# Editing a minibinder against a Kazal-like domain

The target is a Kazal-like domain-containing protein from Cytophagales, possibly just one domain of it: MRYLNFIVLLVVFSCKEEQECIIVEVTDPKPCTYHYQPVCGCNEVTYGNACAAESAGVMTYSEGECE

The starting binder has 94 residues: NALALMRAKILAARAAALAKLEEMGGERAERLRRMIDELVAAVSPSDMKNLRMNLLQIFQIFEQGLEREEEEEAAEGAEKQLEAMRRRIERKKQ

Predicted complex (target, then binder):
């Protein structure tokens, strides 16, 4: 039982890292007008704008460049 | 191995982007080409995916067949995106 408490504690901390970054398969990407308004995809890739991220299948992103 | 495969994908993306920049021509195209080559030479394994995606995005933008005004805006945006990648690579050296 002694090390079992430590194992449970470690598992709980690991569950905090649950992040869902789903990359959709895009077979017919939409054309984009280009302007630089960077977004940071959930995959940690900086895209030039939201249209570029979505064309790569990254539908979850935040405004600004990735750090 | 996986590292060699990713490097091959980067070189293919580079070739595609450079072909479009050559069609555009001019001083900005040459500057973008030099920036791309510097990034490909400097990229570490952790940034290779990001760089590949940036190069593919540049190819896709210019493949659309832009008017001259849109082409200038797209080239400016591509330059800013490559500069952002350069900053990312420099930060990770620290």
């Amino acid at each position: 039982m002694r090390y079992l408490n430590f194992i449970v504690l470690l598992v709980v901390f690991s569950c905090k890292e649950e992040q869902e970054c789903i990359i959709v398969e895009v077979t017919d990407p939409k054309p984009c007008t280009y302007h630089y308004q960077p977004v940071c995809g959930c995959n940690e890739v900086t895209y030039g704008n939201a249209c570029a991220a979505e064309s790569a299948g990254v539908m979850t992103y935040s405004e600004g460049e990735c750090e | 191995n996986a590292l060699a495969l990713m490097r091959a994908k980067i070189l293919a993306a580079r070739a595609a982007a450079l072909a479009k920049l050559e069609e555009m021509g001019g001083e900005r195209a040459e500057r973008l080409r030099r920036m791309i080559d510097e990034l490909v030479a400097a990229v570490s394994p952790s940034d290779m995916k990001n760089l590949r995606m940036n190069l593919l995005q540049i190819f896709q933008i210019f493949e659309q067949g832009l008017e001259r005004e849109e082409e200038e805006e797209a080239a400016e945006g591509a330059e800013k995106q490559l500069e952002a990648m350069r900053r990312r690579i420099e930060r990770k050296k620290q």

Binder helices 3 and 4 meet a target site comprising a strand (Glu44 to Tyr47), helical Ala52, and loops bearing Tyr34, Tyr36 and Glu65 to Glu67. All structures and binding effects here are computed, not measured. Each variant is made from the running best and compared with it.

## Arginine in place of Lys49, proline in place of Ala78

Problem: Lys49, in helix 3, grazes target Ile23 and Asn43, while Ala78, in helix 4, has no stable contact. What do arginine and proline do?

Solution: Predicted binding is weaker, with no reliable pose. Proline may disrupt the helix, but the edits cannot be separated.

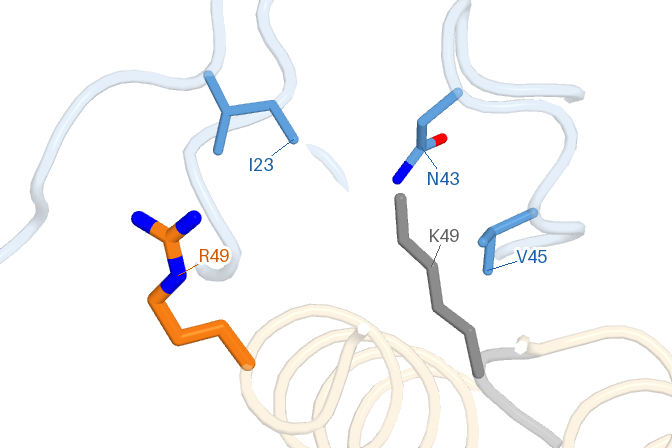
Arginine in place of Lys49, overlaid on the earlier pose near target Ile23, Asn43 and Val45 (old side chain gray, new orange, target blue). The close-ups each come from a single predicted structure, whose polar contacts are dashed; the text counts only contacts that most of the models share.

## Methionine in place of Ile61

Problem: Ile61, in helix 3, rests against target Tyr34. How does flexible methionine compare?

Solution: The edit is predicted to be neutral and is not kept. Methionine only brushes the ring, suggesting that close packing here is dispensable.

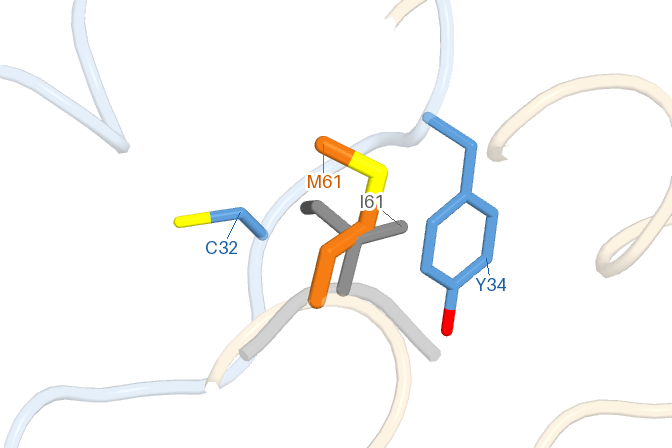
Methionine in place of Ile61, near target Cys32 and Tyr34.

## Leucine in place of Asn50

Problem: Asn50, in helix 3, touches target Val45 and hydrogen-bonds to the backbone of Glu44 and Thr46. What does leucine do?

Solution: Predicted binding weakens, and the pose becomes uncertain. Leucine's side chain cannot hydrogen-bond, which probably leaves the strand's backbone without a partner.

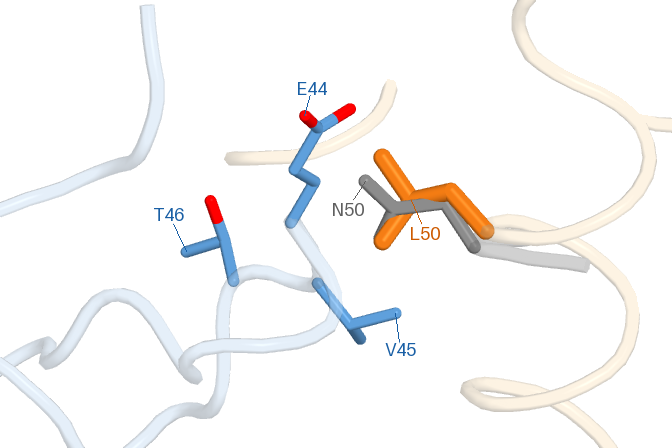
Leucine in place of Asn50, near target Glu44, Val45 and Thr46.

## Leucine in place of Gln81

Problem: Gln81, in helix 4, hydrogen-bonds to the target's Thr46 backbone. How does leucine fare here?

Solution: Predicted binding is much stronger, and this becomes the running best. Leu81 lies against target Tyr36, plausibly burying nonpolar surface. Binder Gln57 picks up the Thr46 backbone bond while leaving target Ala52, and binder Lys49 engages target Asn43 and Val45.

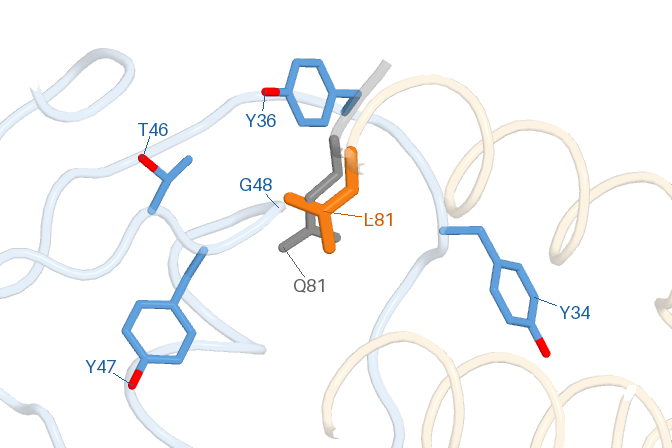
Leucine in place of Gln81, near target Tyr34, Tyr36 and Thr46.

## Alanine in place of Lys80

Problem: Lys80, in helix 4, leans on target Tyr36. What happens when it is shortened?

Solution: The edit is predicted to be deleterious. Alanine still touches Tyr36, but may cover less of the ring than lysine's long carbon chain. Binder Gln64 and Gly65 also lose their hydrogen bonds to target Tyr34.

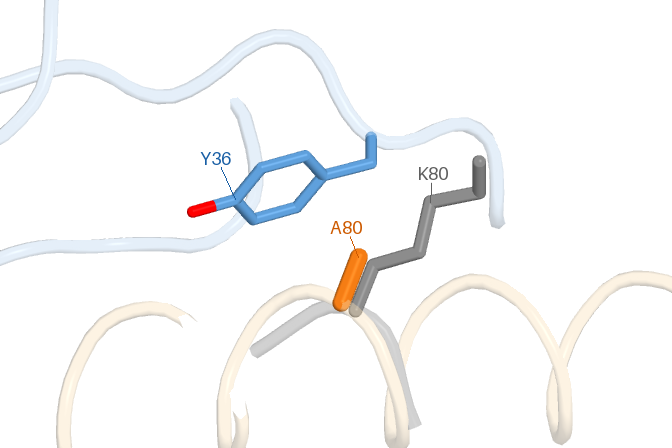
Alanine in place of Lys80, beside target Tyr36.

## Tyrosine in place of Leu81, alanine in place of Arg87

Problem: Leu81 contacts target Tyr36, and Arg87, also in helix 4, forms a salt bridge with target Glu65. What does this pair do?

Solution: Predicted binding is weaker. Tyr81 touches target Tyr36 and Gly48, while binder Arg91 takes over the salt bridge. Binder Asn54 loses its bond to the target's Thr46 backbone, perhaps through crowding, though either edit could be responsible.

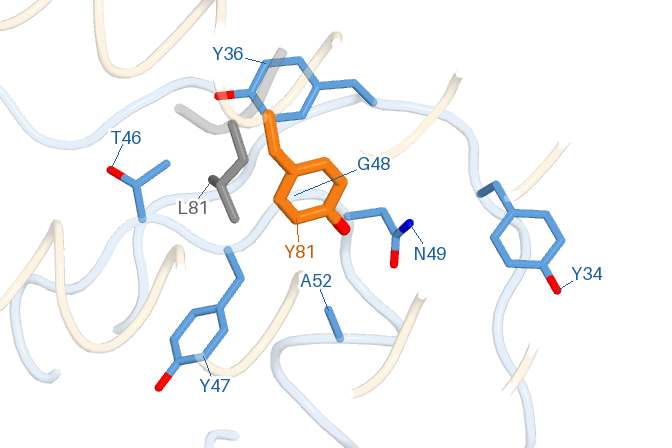
Tyrosine in place of Leu81, near target Tyr36, Thr46 and Gly48.

## Glutamate in place of Gln57

Problem: Gln57, in helix 3, touches target Tyr47 and hydrogen-bonds to the Thr46 and Gly48 backbone. What does a negative charge do?

Solution: It is predicted to be beneficial and is carried forward. Glu57 keeps the Tyr47 and Gly48 contacts, drops Thr46 and adds target Ala52. Carboxylate may accept a backbone hydrogen bond more strongly than an amide. Binder Arg88 also moves from the target's Glu67 backbone to that of Glu44.

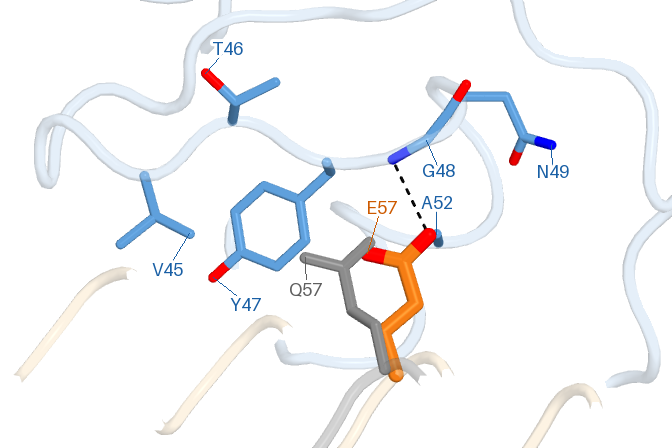
Glutamate in place of Gln57, near target Tyr47, Gly48 and Ala52.

## Glutamate in place of Arg88

Problem: Arg88, in helix 4, hydrogen-bonds to the target's Glu44 backbone. What follows from reversing its charge?

Solution: Predicted binding is far weaker. Glu88 merely grazes target Thr46. It cannot donate arginine's hydrogen bond, and nearby target glutamates probably repel it.

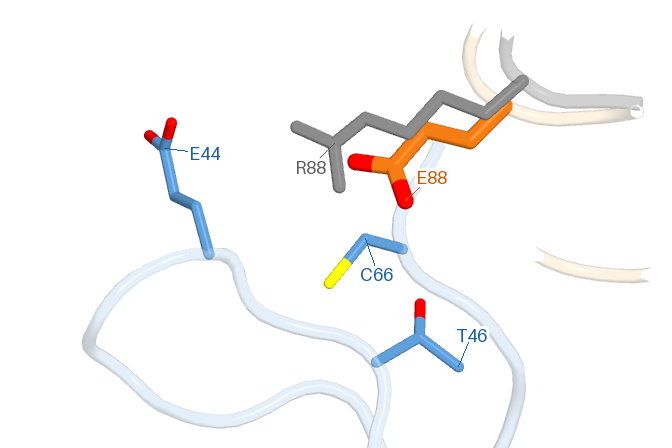
Glutamate in place of Arg88, near target Glu44, Thr46 and Cys66.

## Histidine in place of Arg68, arginine in place of Leu81

Problem: Arg68, in helix 3, rests on target Pro31, and Leu81 sits against target Tyr36 and Thr46. How do histidine and arginine compare?

Solution: The pair is predicted to be strongly deleterious. His68 makes no lasting contact. Arg81 bonds to the target's Tyr34 and His35 backbone, while binder Gln64 and Gly65 lose Tyr34. Burying a charge may be costly, but neither edit is isolated.

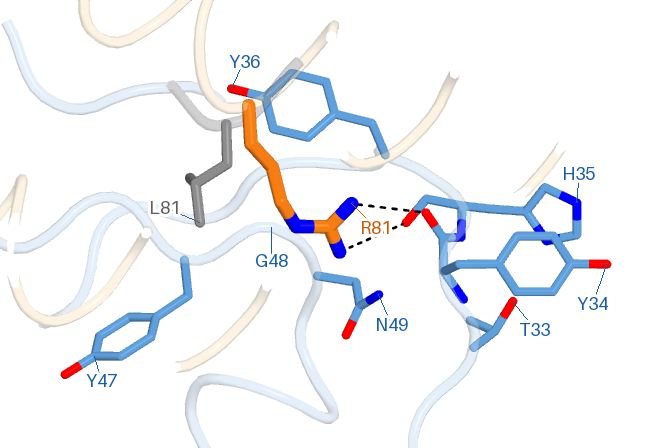
Arginine in place of Leu81, near target Tyr34, His35 and Tyr36.

## Alanine in place of Lys80 and Leu81

Problem: Both residues touch target Tyr36, and Leu81 also reaches Thr46. What does trimming both do?

Solution: Predicted binding falls sharply. Ala81 still meets Tyr36, but Ala80 hardly does, and binder Arg87 and Arg88 lose their polar contacts. The drop exceeds that from Ala80 alone on an earlier design, suggesting that leucine's bulk matters.

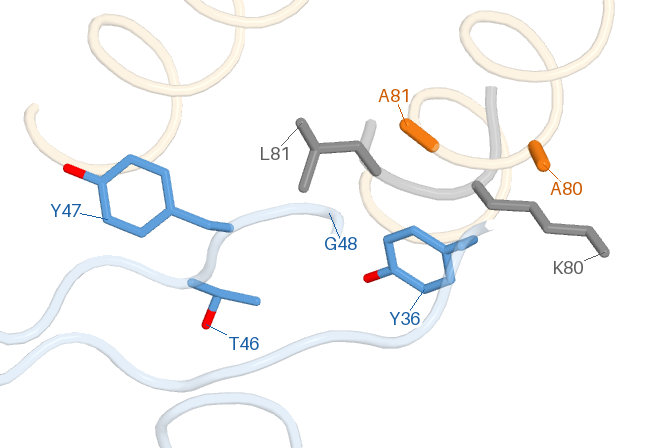
Alanine in place of Lys80 and Leu81, near target Tyr36 and Thr46.

## Lysine in place of Met53, histidine in place of Glu70

Problem: Met53, in helix 3, covers target Val45. Glu70, in a loop, touches and hydrogen-bonds to target Tyr34. What changes with lysine and histidine?

Solution: Predicted binding is much weaker. Both still touch their partners, but His70 lacks the hydrogen bond. That loss, a charge beside nonpolar Val45, or both could be to blame.

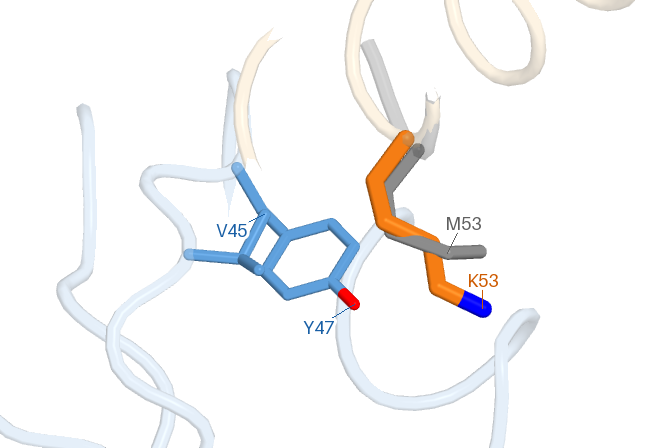
Lysine in place of Met53, near target Val45 and Tyr47.

## Methionine in place of Ala84

Problem: Ala84, in helix 4, touches target Glu65. What does a longer side chain do?

Solution: Predicted binding is about the same, so alanine stays. Met84 additionally reaches target Tyr36 and Thr46, but rearranged backbone bonds from binder Arg88 and Arg91 may offset any gain.

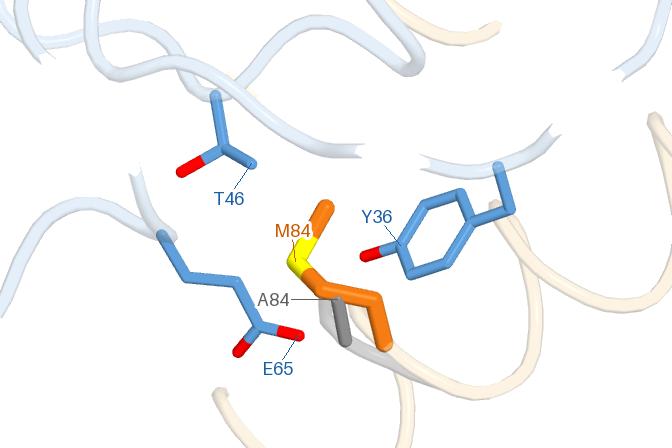
Methionine in place of Ala84, near target Tyr36, Thr46 and Glu65.

## Isoleucine in place of Ala74

Problem: Ala74, in helix 4, sits against target Tyr34. How does isoleucine fare?

Solution: The edit is predicted to be deleterious. Ile74 still touches Tyr34, but binder Gln64 loses its hydrogen bond to that residue. The branched side chain may nudge the ring out of place.

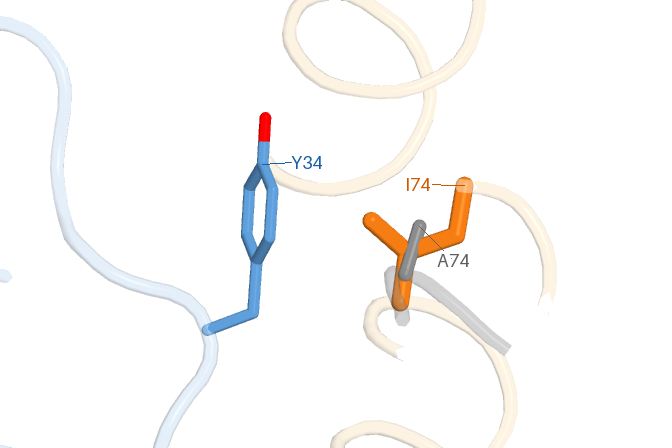
Isoleucine in place of Ala74, beside target Tyr34.

## Valine in place of Glu70, tyrosine in place of Arg91

Problem: Glu70 hydrogen-bonds to target Tyr34, and Arg91, in helix 4, to the target's Cys66 and Glu67 backbone. What do uncharged replacements do?

Solution: Predicted binding is far weaker, and no dependable pose emerges. Polar anchors at opposite ends of the site are probably lost, in unknown shares.

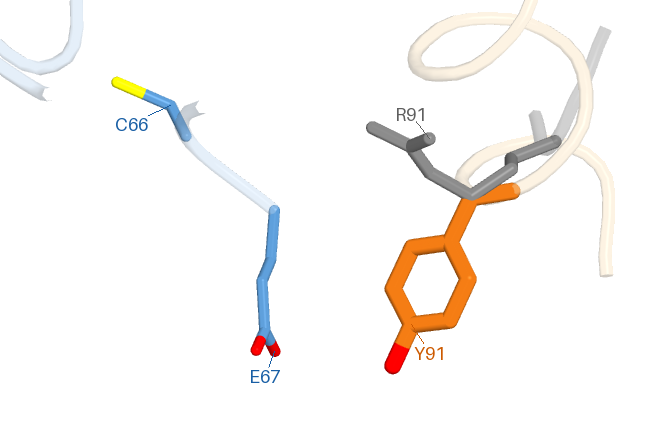
Tyrosine in place of Arg91, overlaid on the earlier pose near target Cys66 and Glu67.

## Leucine in place of Lys49, methionine in place of Ile61

Problem: Lys49 touches target Val45 and bonds to the Asn43 backbone, while Ile61 contacts target Tyr34. How does this combination fare?

Solution: Predicted binding is stronger, and both edits join the running best. Leu49 retains only Val45, and Met61 rests on Tyr34. Methionine alone was predicted to be neutral, hinting that the nonpolar leucine–valine pairing helps, though that was on a different background.

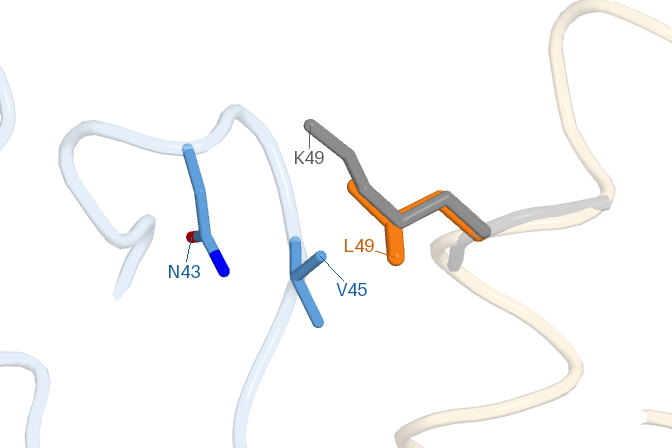
Leucine in place of Lys49, near target Asn43 and Val45.

## Leucine in place of Glu57, tyrosine in place of Glu70

Problem: Glu57 contacts target Tyr47, Ala52 and the Gly48 backbone, and Glu70 bonds to target Tyr34. What happens without these carboxylates?

Solution: The pair is predicted to be highly deleterious, leaving no trustworthy pose. Leucine cannot supply the Gly48 hydrogen bond, and tyrosine may fit poorly, but their effects are entangled.

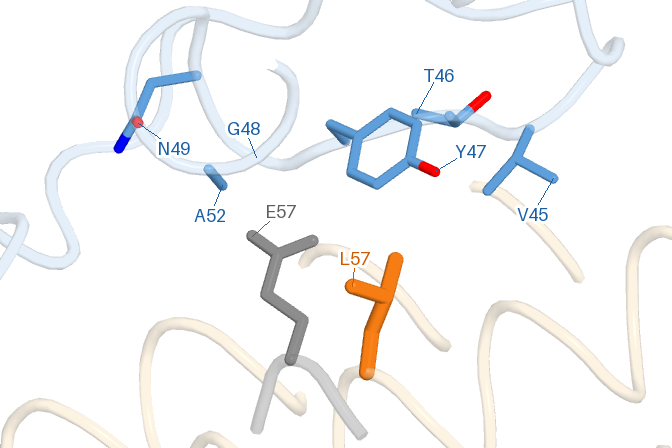
Leucine in place of Glu57, near target Tyr47, Gly48 and Ala52.

## Histidine in place of Asn50

Problem: Asn50 now touches target Val45 and bonds to the Thr46 backbone. How does histidine compare?

Solution: Predicted binding is essentially unchanged, and asparagine stays. His50 bonds to the target's Glu44 and Thr46 backbone, apparently filling the same role, while binder Leu49 and Arg88 lose their strand contacts.

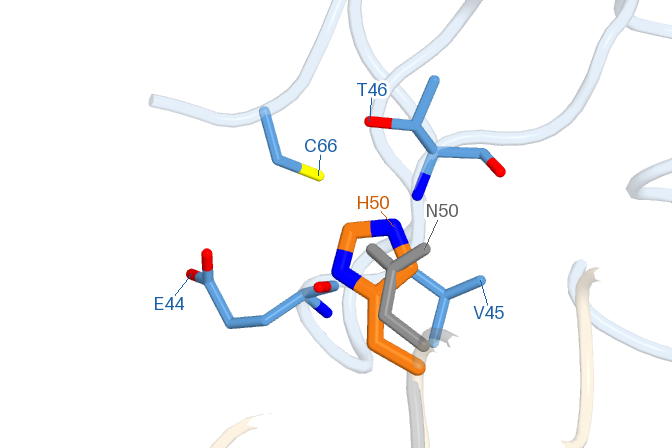
Histidine in place of Asn50, near target Glu44, Val45 and Thr46.

## Glutamine in place of Asn50

Problem: Glutamine carries the same amide as Asn50, which bonds to target Thr46, on a chain one carbon longer. What is the effect?

Solution: Predicted binding is much weaker. Gln50 touches target Val45 but loses the backbone bond, and binder Gln64 releases target Cys32 and Tyr34. Taken with leucine and histidine, this suggests that position 50 needs a precisely placed polar group.

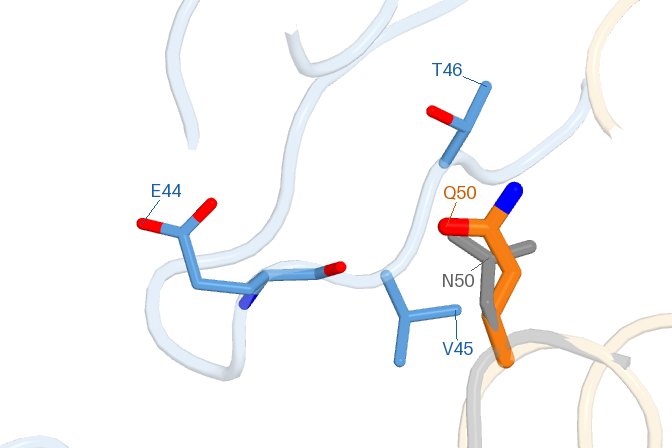
Glutamine in place of Asn50, near target Glu44, Val45 and Thr46.

## The resulting design

The overall best carries Leu49, Glu57, Met61 and Leu81: NALALMRAKILAARAAALAKLEEMGGERAERLRRMIDELVAAVSPSDMLNLRMNLLEIFQMFEQGLEREEEEEAAEGAEKLLEAMRRRIERKKQ

Its predicted binding is far stronger than the starting design's, and its interface is modelled with confidence.

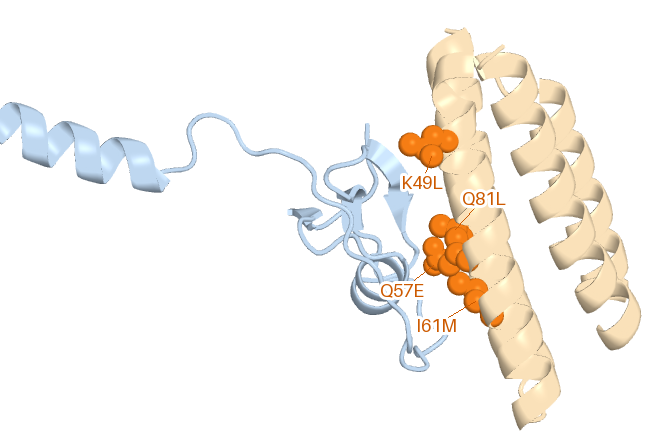
The final complex, with the target pale blue, the binder pale orange and the changed side chains as orange spheres.

## What this target wants

The predictions favor nonpolar cover on target Tyr36, with leucine at binder position 81 and a long side chain such as lysine at 80. Along the target strand, they favor Leu49 and Met53 against Val45, although neither is tested alone, and backbone hydrogen bonds from asparagine or histidine at 50 and glutamate at 57.

Around target Tyr34, the favored binder keeps a small Ala74 and hydrogen bonds from Gln64, Gly65 and Glu70. Every variant replacing Glu70 has much weaker predicted binding, though each carries a second edit. Binder Arg87, Arg88 and Arg91 suit the acidic patch at target Glu44, Glu65 and Glu67, while positions 61 and 84 tolerate methionine.

The predictions argue against negative charge at 88, isoleucine at 74, alanine at 80, and leucine or glutamine at 50. Less certainly, they also disfavor shrinking Leu81 or replacing it with a large polar side chain.